User: A phenylalanine on one of its helices marks the site on toxin YhaV that this 84-residue minibinder faces.

Target: MNVNGWTLKIHPAFGEKYKKLIIQVEELKEKNPEEYQQHPATKFLNNINEFIFRRIPEDPSAPEFRQGKTLGTDKKHWFRAKFNRRFRLFFRYSSTEKVIIYAWINDEYSLRKEGAKTDPYNIFTKMLASGNPPDSWDDLLKASDDLESVSEDVDNG

Starting binder: MSKAEIRARVQQALFRVQLARLEASMRNEPPPLTFEENARIELRRAGLSLDDPDVRRAVRRQFRIFRFLGPHLFEPADLEDLLR

Predicted starting complex, target first:
Amino acid sequence: MNVNGWTLKIHPAFGEKYKKLIIQVEELKEKNPEEYQQHPATKFLNNINEFIFRRIPEDPSAPEFRQGKTLGTDKKHWFRAKFNRRFRLFFRYSSTEKVIIYAWINDEYSLRKEGAKTDPYNIFTKMLASGNPPDSWDDLLKASDDLESVSEDVDNG
Amino acid sequence: MSKAEIRARVQQALFRVQLARLEASMRNEPPPLTFEENARIELRRAGLSLDDPDVRRAVRRQFRIFRFLGPHLFEPADLEDLLR
């Protein structure tokens, strides 16, 4: 998928969480079709989609996405979107290749709490150290798929 | 026009529809246009005709993707209204 000149890709660490959230919203729609649009999960999906399809592709280098040294001085190439106060969506981009890769988002068990072992920056630092997602751009790109691939496993036609 | 160019233009046209519907949903407002109305406008602006079978196939594919990504933004009837 190309948005604003950017090719949008996902790493499985993001894609699995994103797909689970989409499925949750579908289940809520089935169970409560009159009220599900006001459910926190539906609003959370709206916020993720606003970032991944609009705000990040408008300018992935924007100051609001810069985490500075929070992941360490050698990790400034990682960016993140903040939303719902305690959630972080981590991504990278290449201006040369015109690719954005959405790599990970924290969940209710890893809400932003400075100093906590479950803080999303602490978890993501450990994930990078384990190589999933990879920190290398080339390895990250090889492990990532086009964003629309999340729909291929759920819908056969 | 090539099939790849048709798919690219359909993607851009329907992406504009998706963004309009997402923005309305985030404001707790109904979209200003129906899916059919908005899609017909954007496809025409892209120089595409729904009489072309390649355009219809690309529209079906792209609608399925966007409906999956935003199940609260689109209904199955939206596609049928556009293609009938």

What are the comparisons between variants based on?

Model: Every structure and binding outcome here is computed, and none is measured. Each step is compared with the current lead, the best design so far.

User: Does the variant with Glu23Asp and Ala77Ser hold the target more tightly?

Model: Seemingly yes: predicted binding improves, and both substitutions enter the current lead. In the binder's first helix, Glu23 has no steady partner, whereas Asp23 forms a salt bridge with target Arg54, despite the nearby negative charge of target Glu50. Binder Leu19, Asn28 and Phe74 also gain contacts. Position 77 makes no lasting contact either way, but neither substitution can be credited alone.

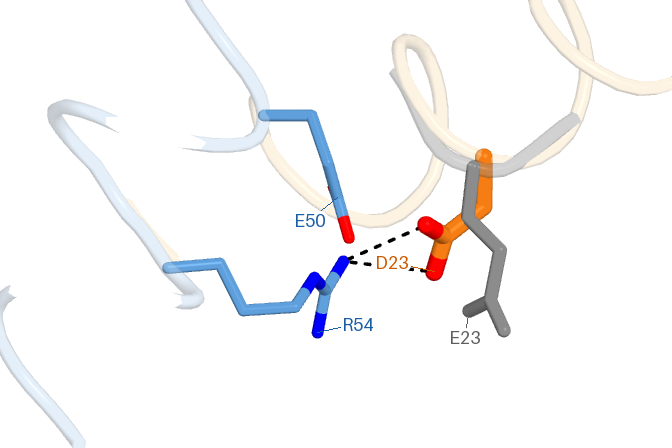
Glu23Asp beside target Glu50 and Arg54, with the old side chain gray, the new one orange and target residues blue. Dashes in these pictures mark polar contacts in a single prediction; some don't hold up in repeat predictions, and the text doesn't count them.

User: True or false: with Met26Ser and Phe74Trp, the binder no longer binds as well as the current lead.

Model: True, it is predicted to bind far less well. In the lead, binder Met26 rests against target Asn46 and Glu50, and the binder's loop residue Phe74 makes a backbone hydrogen bond to target Lys29. The variant cannot be placed reliably, so its contacts offer no explanation.

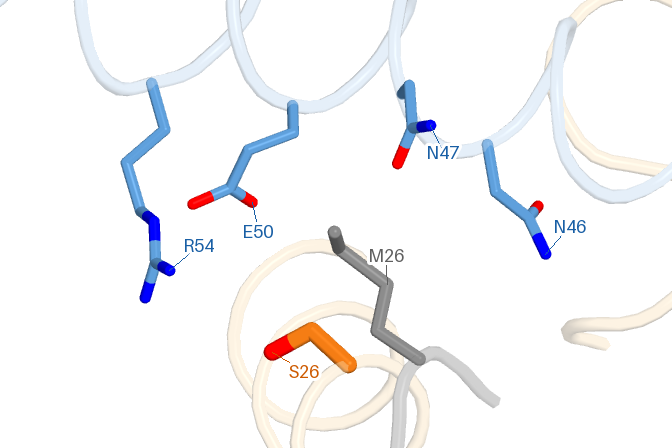
Met26Ser with target Asn46, Asn47, Glu50 and Arg54.

User: Give a verdict on Leu22Trp: tighter, looser or the same?

Model: Much looser, as modelled. Leu22, in the binder's first helix, fits against target Asn46, Asn49 and Glu50. Tryptophan meets target Asn49 and Phe53 instead, and binder Met26 loses touch with Glu50. The large ring probably suits this space poorly.

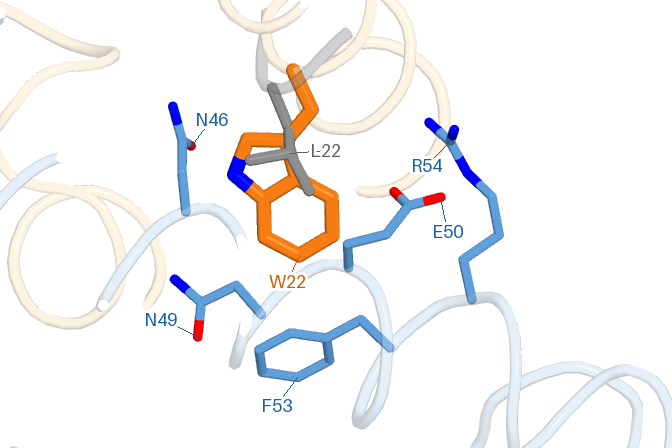
Leu22Trp among target Asn46, Asn49, Glu50 and Phe53.

User: Does the Leu22Asn variant lose affinity?

Model: Yes, predicted affinity falls sharply. Asparagine trades leucine's packing for a hydrogen bond to the backbone of target Asn46. New bonds form to target Lys43, but binder Asp23 loses its salt bridge. A polar group of similar size apparently cannot replace leucine's nonpolar surface.

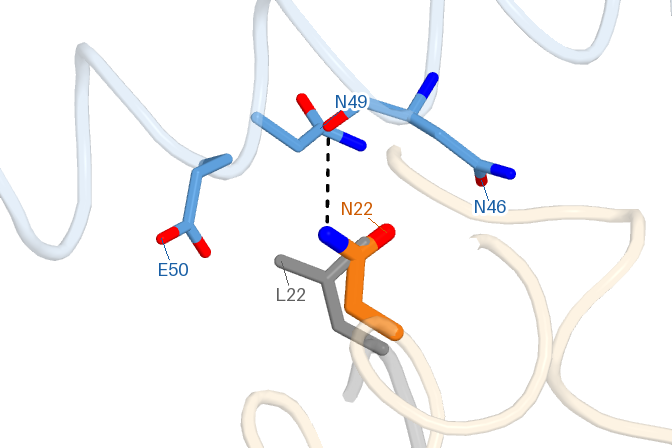
Leu22Asn beside target Asn46, Asn49 and Glu50.

User: Would Leu22Gly with Asp23Glu bind better or worse than the current lead?

Model: Far worse, by prediction, and no dependable bound arrangement emerges. Glycine removes leucine's packing surface and may loosen the helix, while glutamate lengthens the side chain paired with target Arg54. This step does not separate their effects.

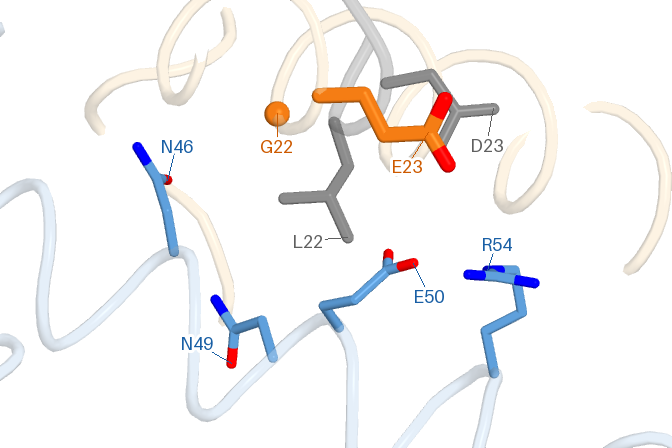
Leu22Gly and Asp23Glu with target Asn46, Asn49, Glu50 and Arg54.

User: What is the impact of Leu69Ala on binding strength?

Model: Computed binding strength drops greatly. Leu69, in the binder's third helix, nestles against target Tyr18, Phe53 and Leu147. Alanine keeps the backbone hydrogen bond to target Asn49 but loses that packing, which suggests this hydrophobic patch needs filling.

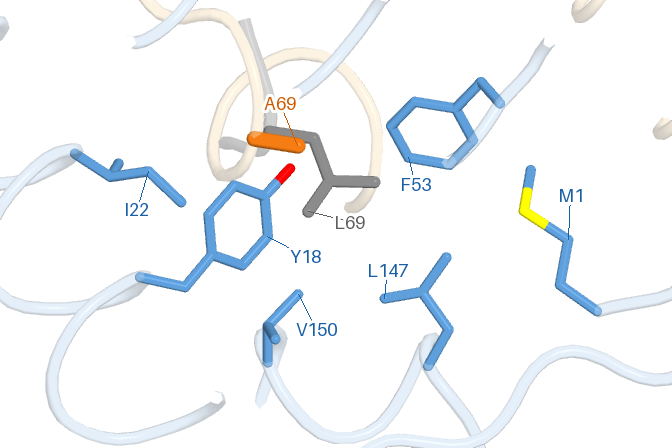
Leu69Ala amid target Tyr18, Phe53, Leu147 and their neighbors.

User: Does the Ser25Gly variant hold on more tightly?

Model: Seemingly not; its modelled grip loosens a great deal. Ser25, in the binder's first helix, hydrogen-bonds to target Asn46, which glycine only grazes. Both the missing hydroxyl and the more flexible backbone may contribute.

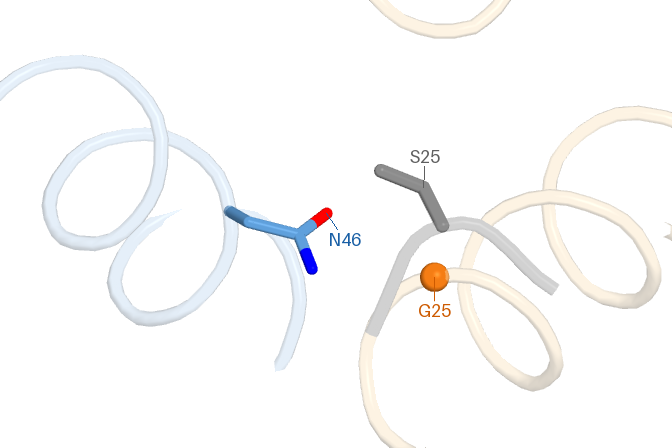
Ser25Gly next to target Asn46.

User: True or false: with Phe68Ile, the binder falls short of the current lead.

Model: True, predicted binding is much weaker. Phe68, in the binder's third helix, lies against target Ile22, Val150 and Ser151. Isoleucine keeps Ser151 but otherwise meets target Val154 and Asp155. The aromatic ring likely spans the two target helices better, and a new salt bridge between binder Arg64 and target Asp155 does not compensate.

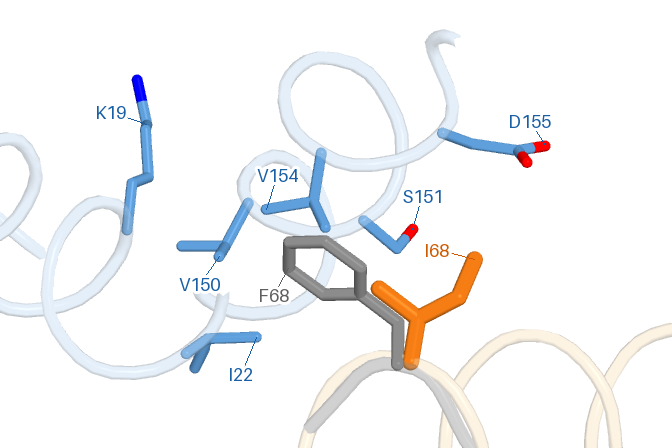
Phe68Ile with target Ile22, Val150, Ser151, Val154 and Asp155.

User: What is the verdict on Arg64Ile: tighter, looser or the same?

Model: About the same in the prediction, so the lead stands. Arg64, in the binder's third helix, has no steady partner in the lead. Isoleucine touches target Asp153, but a nonpolar side chain probably gains little from an acidic neighbor.

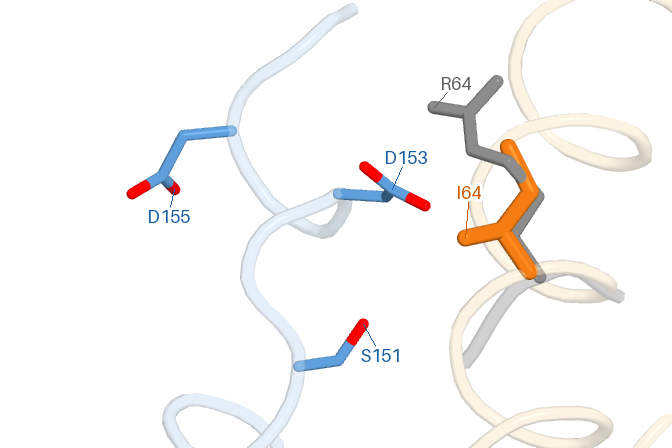
Arg64Ile near target Ser151, Asp153 and Asp155.

User: Does the Leu19Met variant lose affinity?

Model: No, it gains predicted affinity and becomes the current lead. Leu19, in the binder's first helix, leans on target Arg54. Methionine keeps that contact and also reaches target Phe53, plausibly because its longer, flexible chain can settle against the ring.

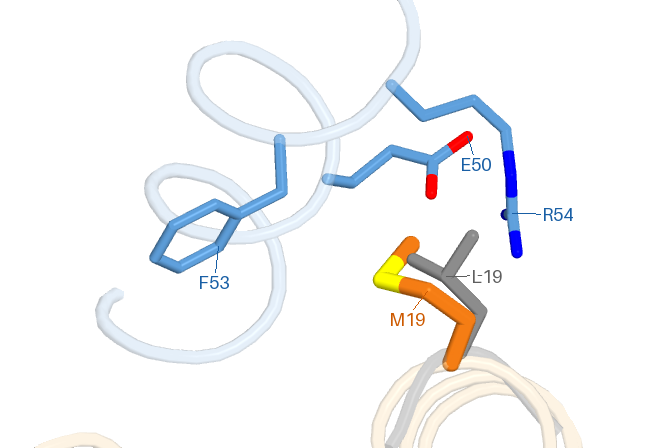
Leu19Met beside target Glu50, Phe53 and Arg54.

User: Would Met26Ser alone bind better or worse than this lead?

Model: Worse, as computed. Serine hydrogen-bonds to target Asn46 but gives up methionine's packing against both Asn46 and Glu50. Covering that stretch of target helix seems to be worth more than the added bond.

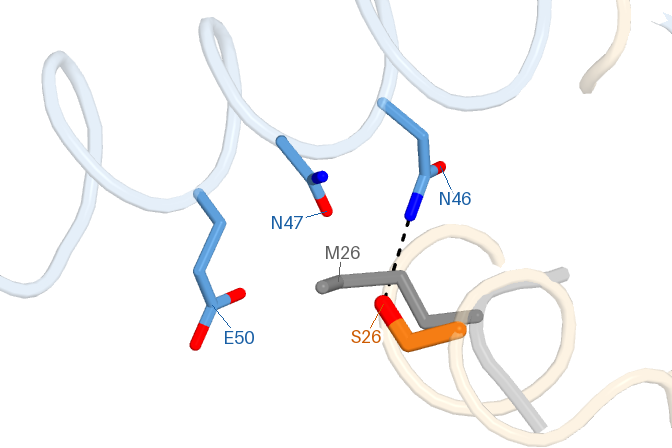
Met26Ser facing target Asn46, Asn47 and Glu50.

User: How does Gln18Phe affect binding strength?

Model: Predicted binding strength increases, and the substitution joins the current lead. Gln18, in the binder's first helix, scarcely reaches target Phe53, while phenylalanine sits against it. Pairing the aromatic rings probably buries more nonpolar surface.

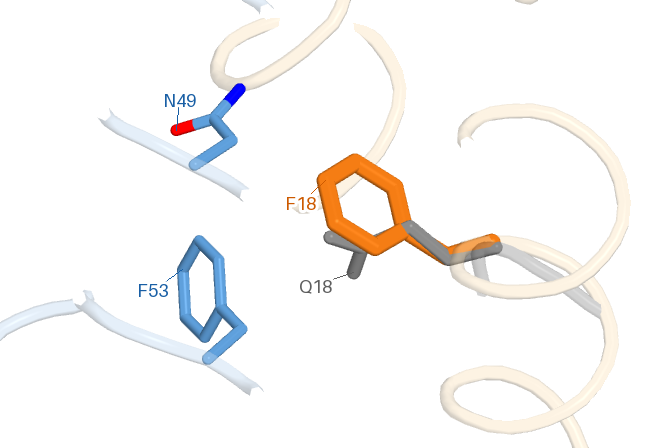
Gln18Phe with target Asn49 and Phe53.

User: Does the variant with Leu22Tyr and Phe68Ser hold on more tightly?

Model: Seemingly not; its expected grip is far looser. Binder Tyr22 makes broad contact, including hydrogen bonds to target Asn46 and Glu50. Binder Ser68 retains only target Ser151, losing Ile22, Val150 and Val154. That lost hydrophobic contact is a plausible cause, but both positions are sensitive in earlier steps, so either substitution could be responsible.

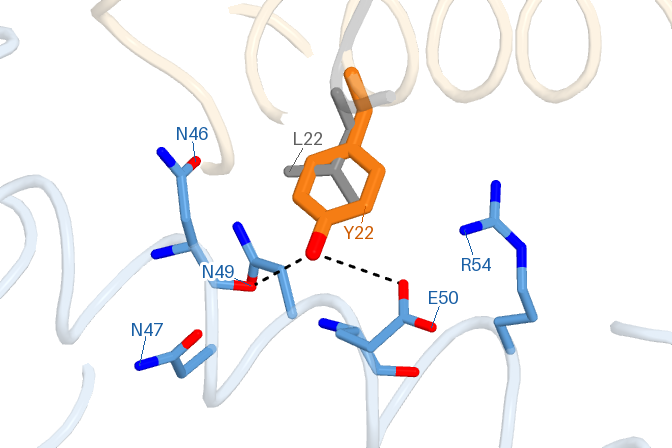
Leu22Tyr among target Asn46, Asn49, Glu50 and Arg54.

User: True or false: with Gln11Tyr, the binder no longer matches the current lead.

Model: False; it is predicted to bind about as well, and the lead is unchanged. At this first-helix position, both side chains touch target Met1 and hydrogen-bond to the backbone of target Asn2. Tyrosine adds packing against Asn2, but binder Gln12 loses its own bond there, perhaps cancelling the gain.

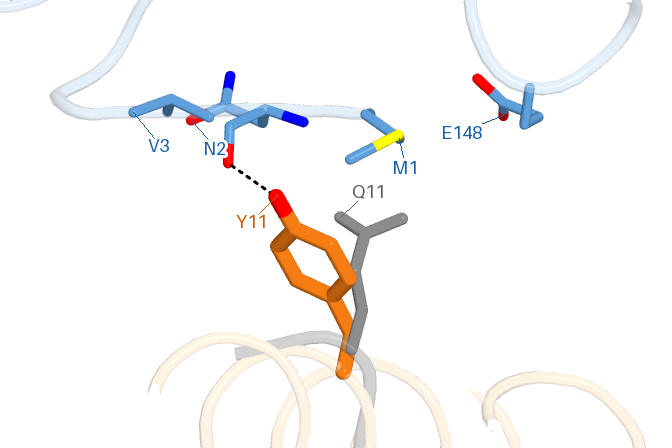
Gln11Tyr near target Met1, Asn2, Val3 and Glu148.

User: Give a verdict on Asn28Glu with His72Met: tighter, looser or the same?

Model: About the same, as modelled, so neither loop substitution is kept. Binder position 28 swaps a hydrogen bond to target Gln38 for a salt bridge with target Lys43. Binder Met72 preserves packing against target Tyr36, Thr42, Leu45 and Asn46, but loses histidine's hydrogen bonds and its contact with target Val25. The changes may be individually neutral or may offset each other.

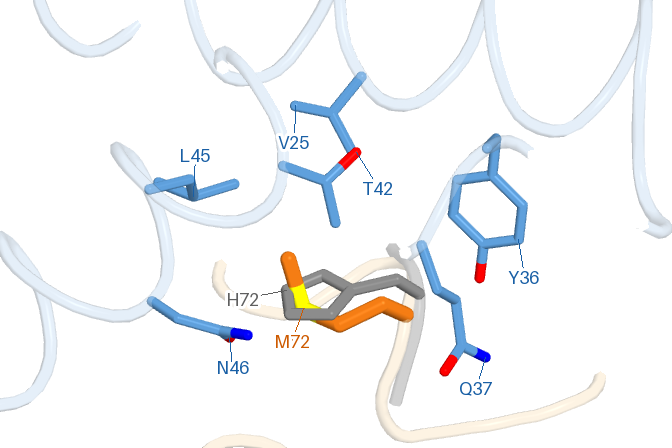
His72Met amid target Val25, Tyr36, Gln37, Thr42, Leu45 and Asn46.

User: Does the Arg64Asp variant lose affinity?

Model: No, predicted affinity is roughly preserved, and the lead stays. Neither side chain engages the target steadily, which likely explains why reversing the charge matters little.

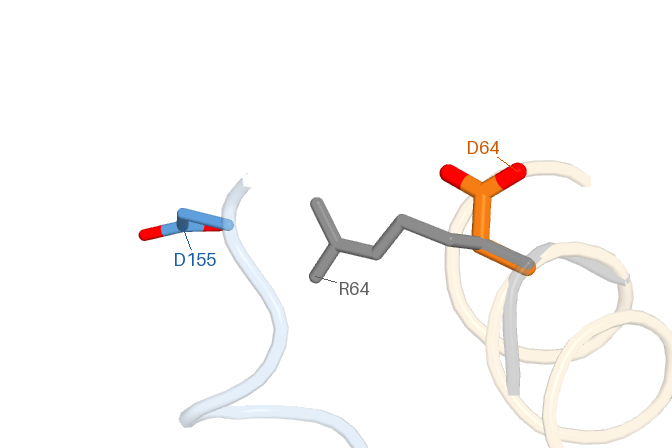
Arg64Asp with target Asp155.

User: Which design is best overall?

Model: The one carrying Gln18Phe, Leu19Met, Glu23Asp and Ala77Ser. It is predicted to bind far better than the start, with a confidently modelled interface.

Its sequence: MSKAEIRARVQQALFRVFMARLDASMRNEPPPLTFEENARIELRRAGLSLDDPDVRRAVRRQFRIFRFLGPHLFEPSDLEDLLR

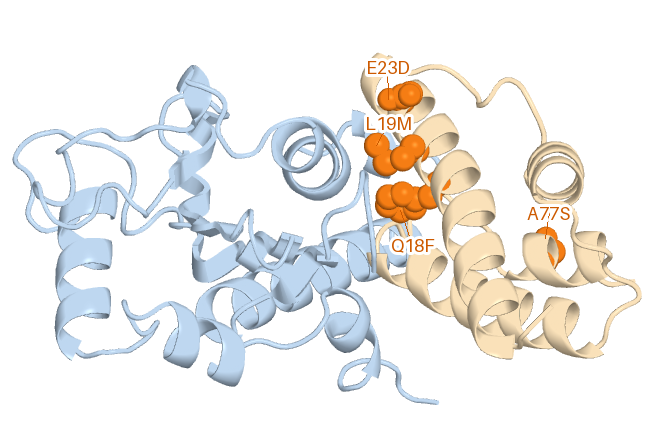
The final complex, with the target pale blue, the binder pale orange and side chains that differ from the start as orange spheres.

User: What does this target want from a binder?

Model: The predictions favor nonpolar side chains around target Phe53, supplied by binder Phe15, Phe18, Met19 and Leu69, and an aromatic ring at binder position 68 spanning target Ile22 and Val150. Around target Asn46, they favor binder Leu22 and Met26 for packing and Ser25 for hydrogen bonding. Binder Asp23 and Glu75 pair with target Arg54 and Lys29, though no step isolates either salt bridge.

Binder position 64 tolerates varied chemistry, and position 11 accepts tyrosine. The predictions argue against replacing the binder's Leu22 with anything bulky, polar or tiny, and against shrinking its side chains at 25, 26, 68 or 69, even where a new hydrogen bond forms in exchange.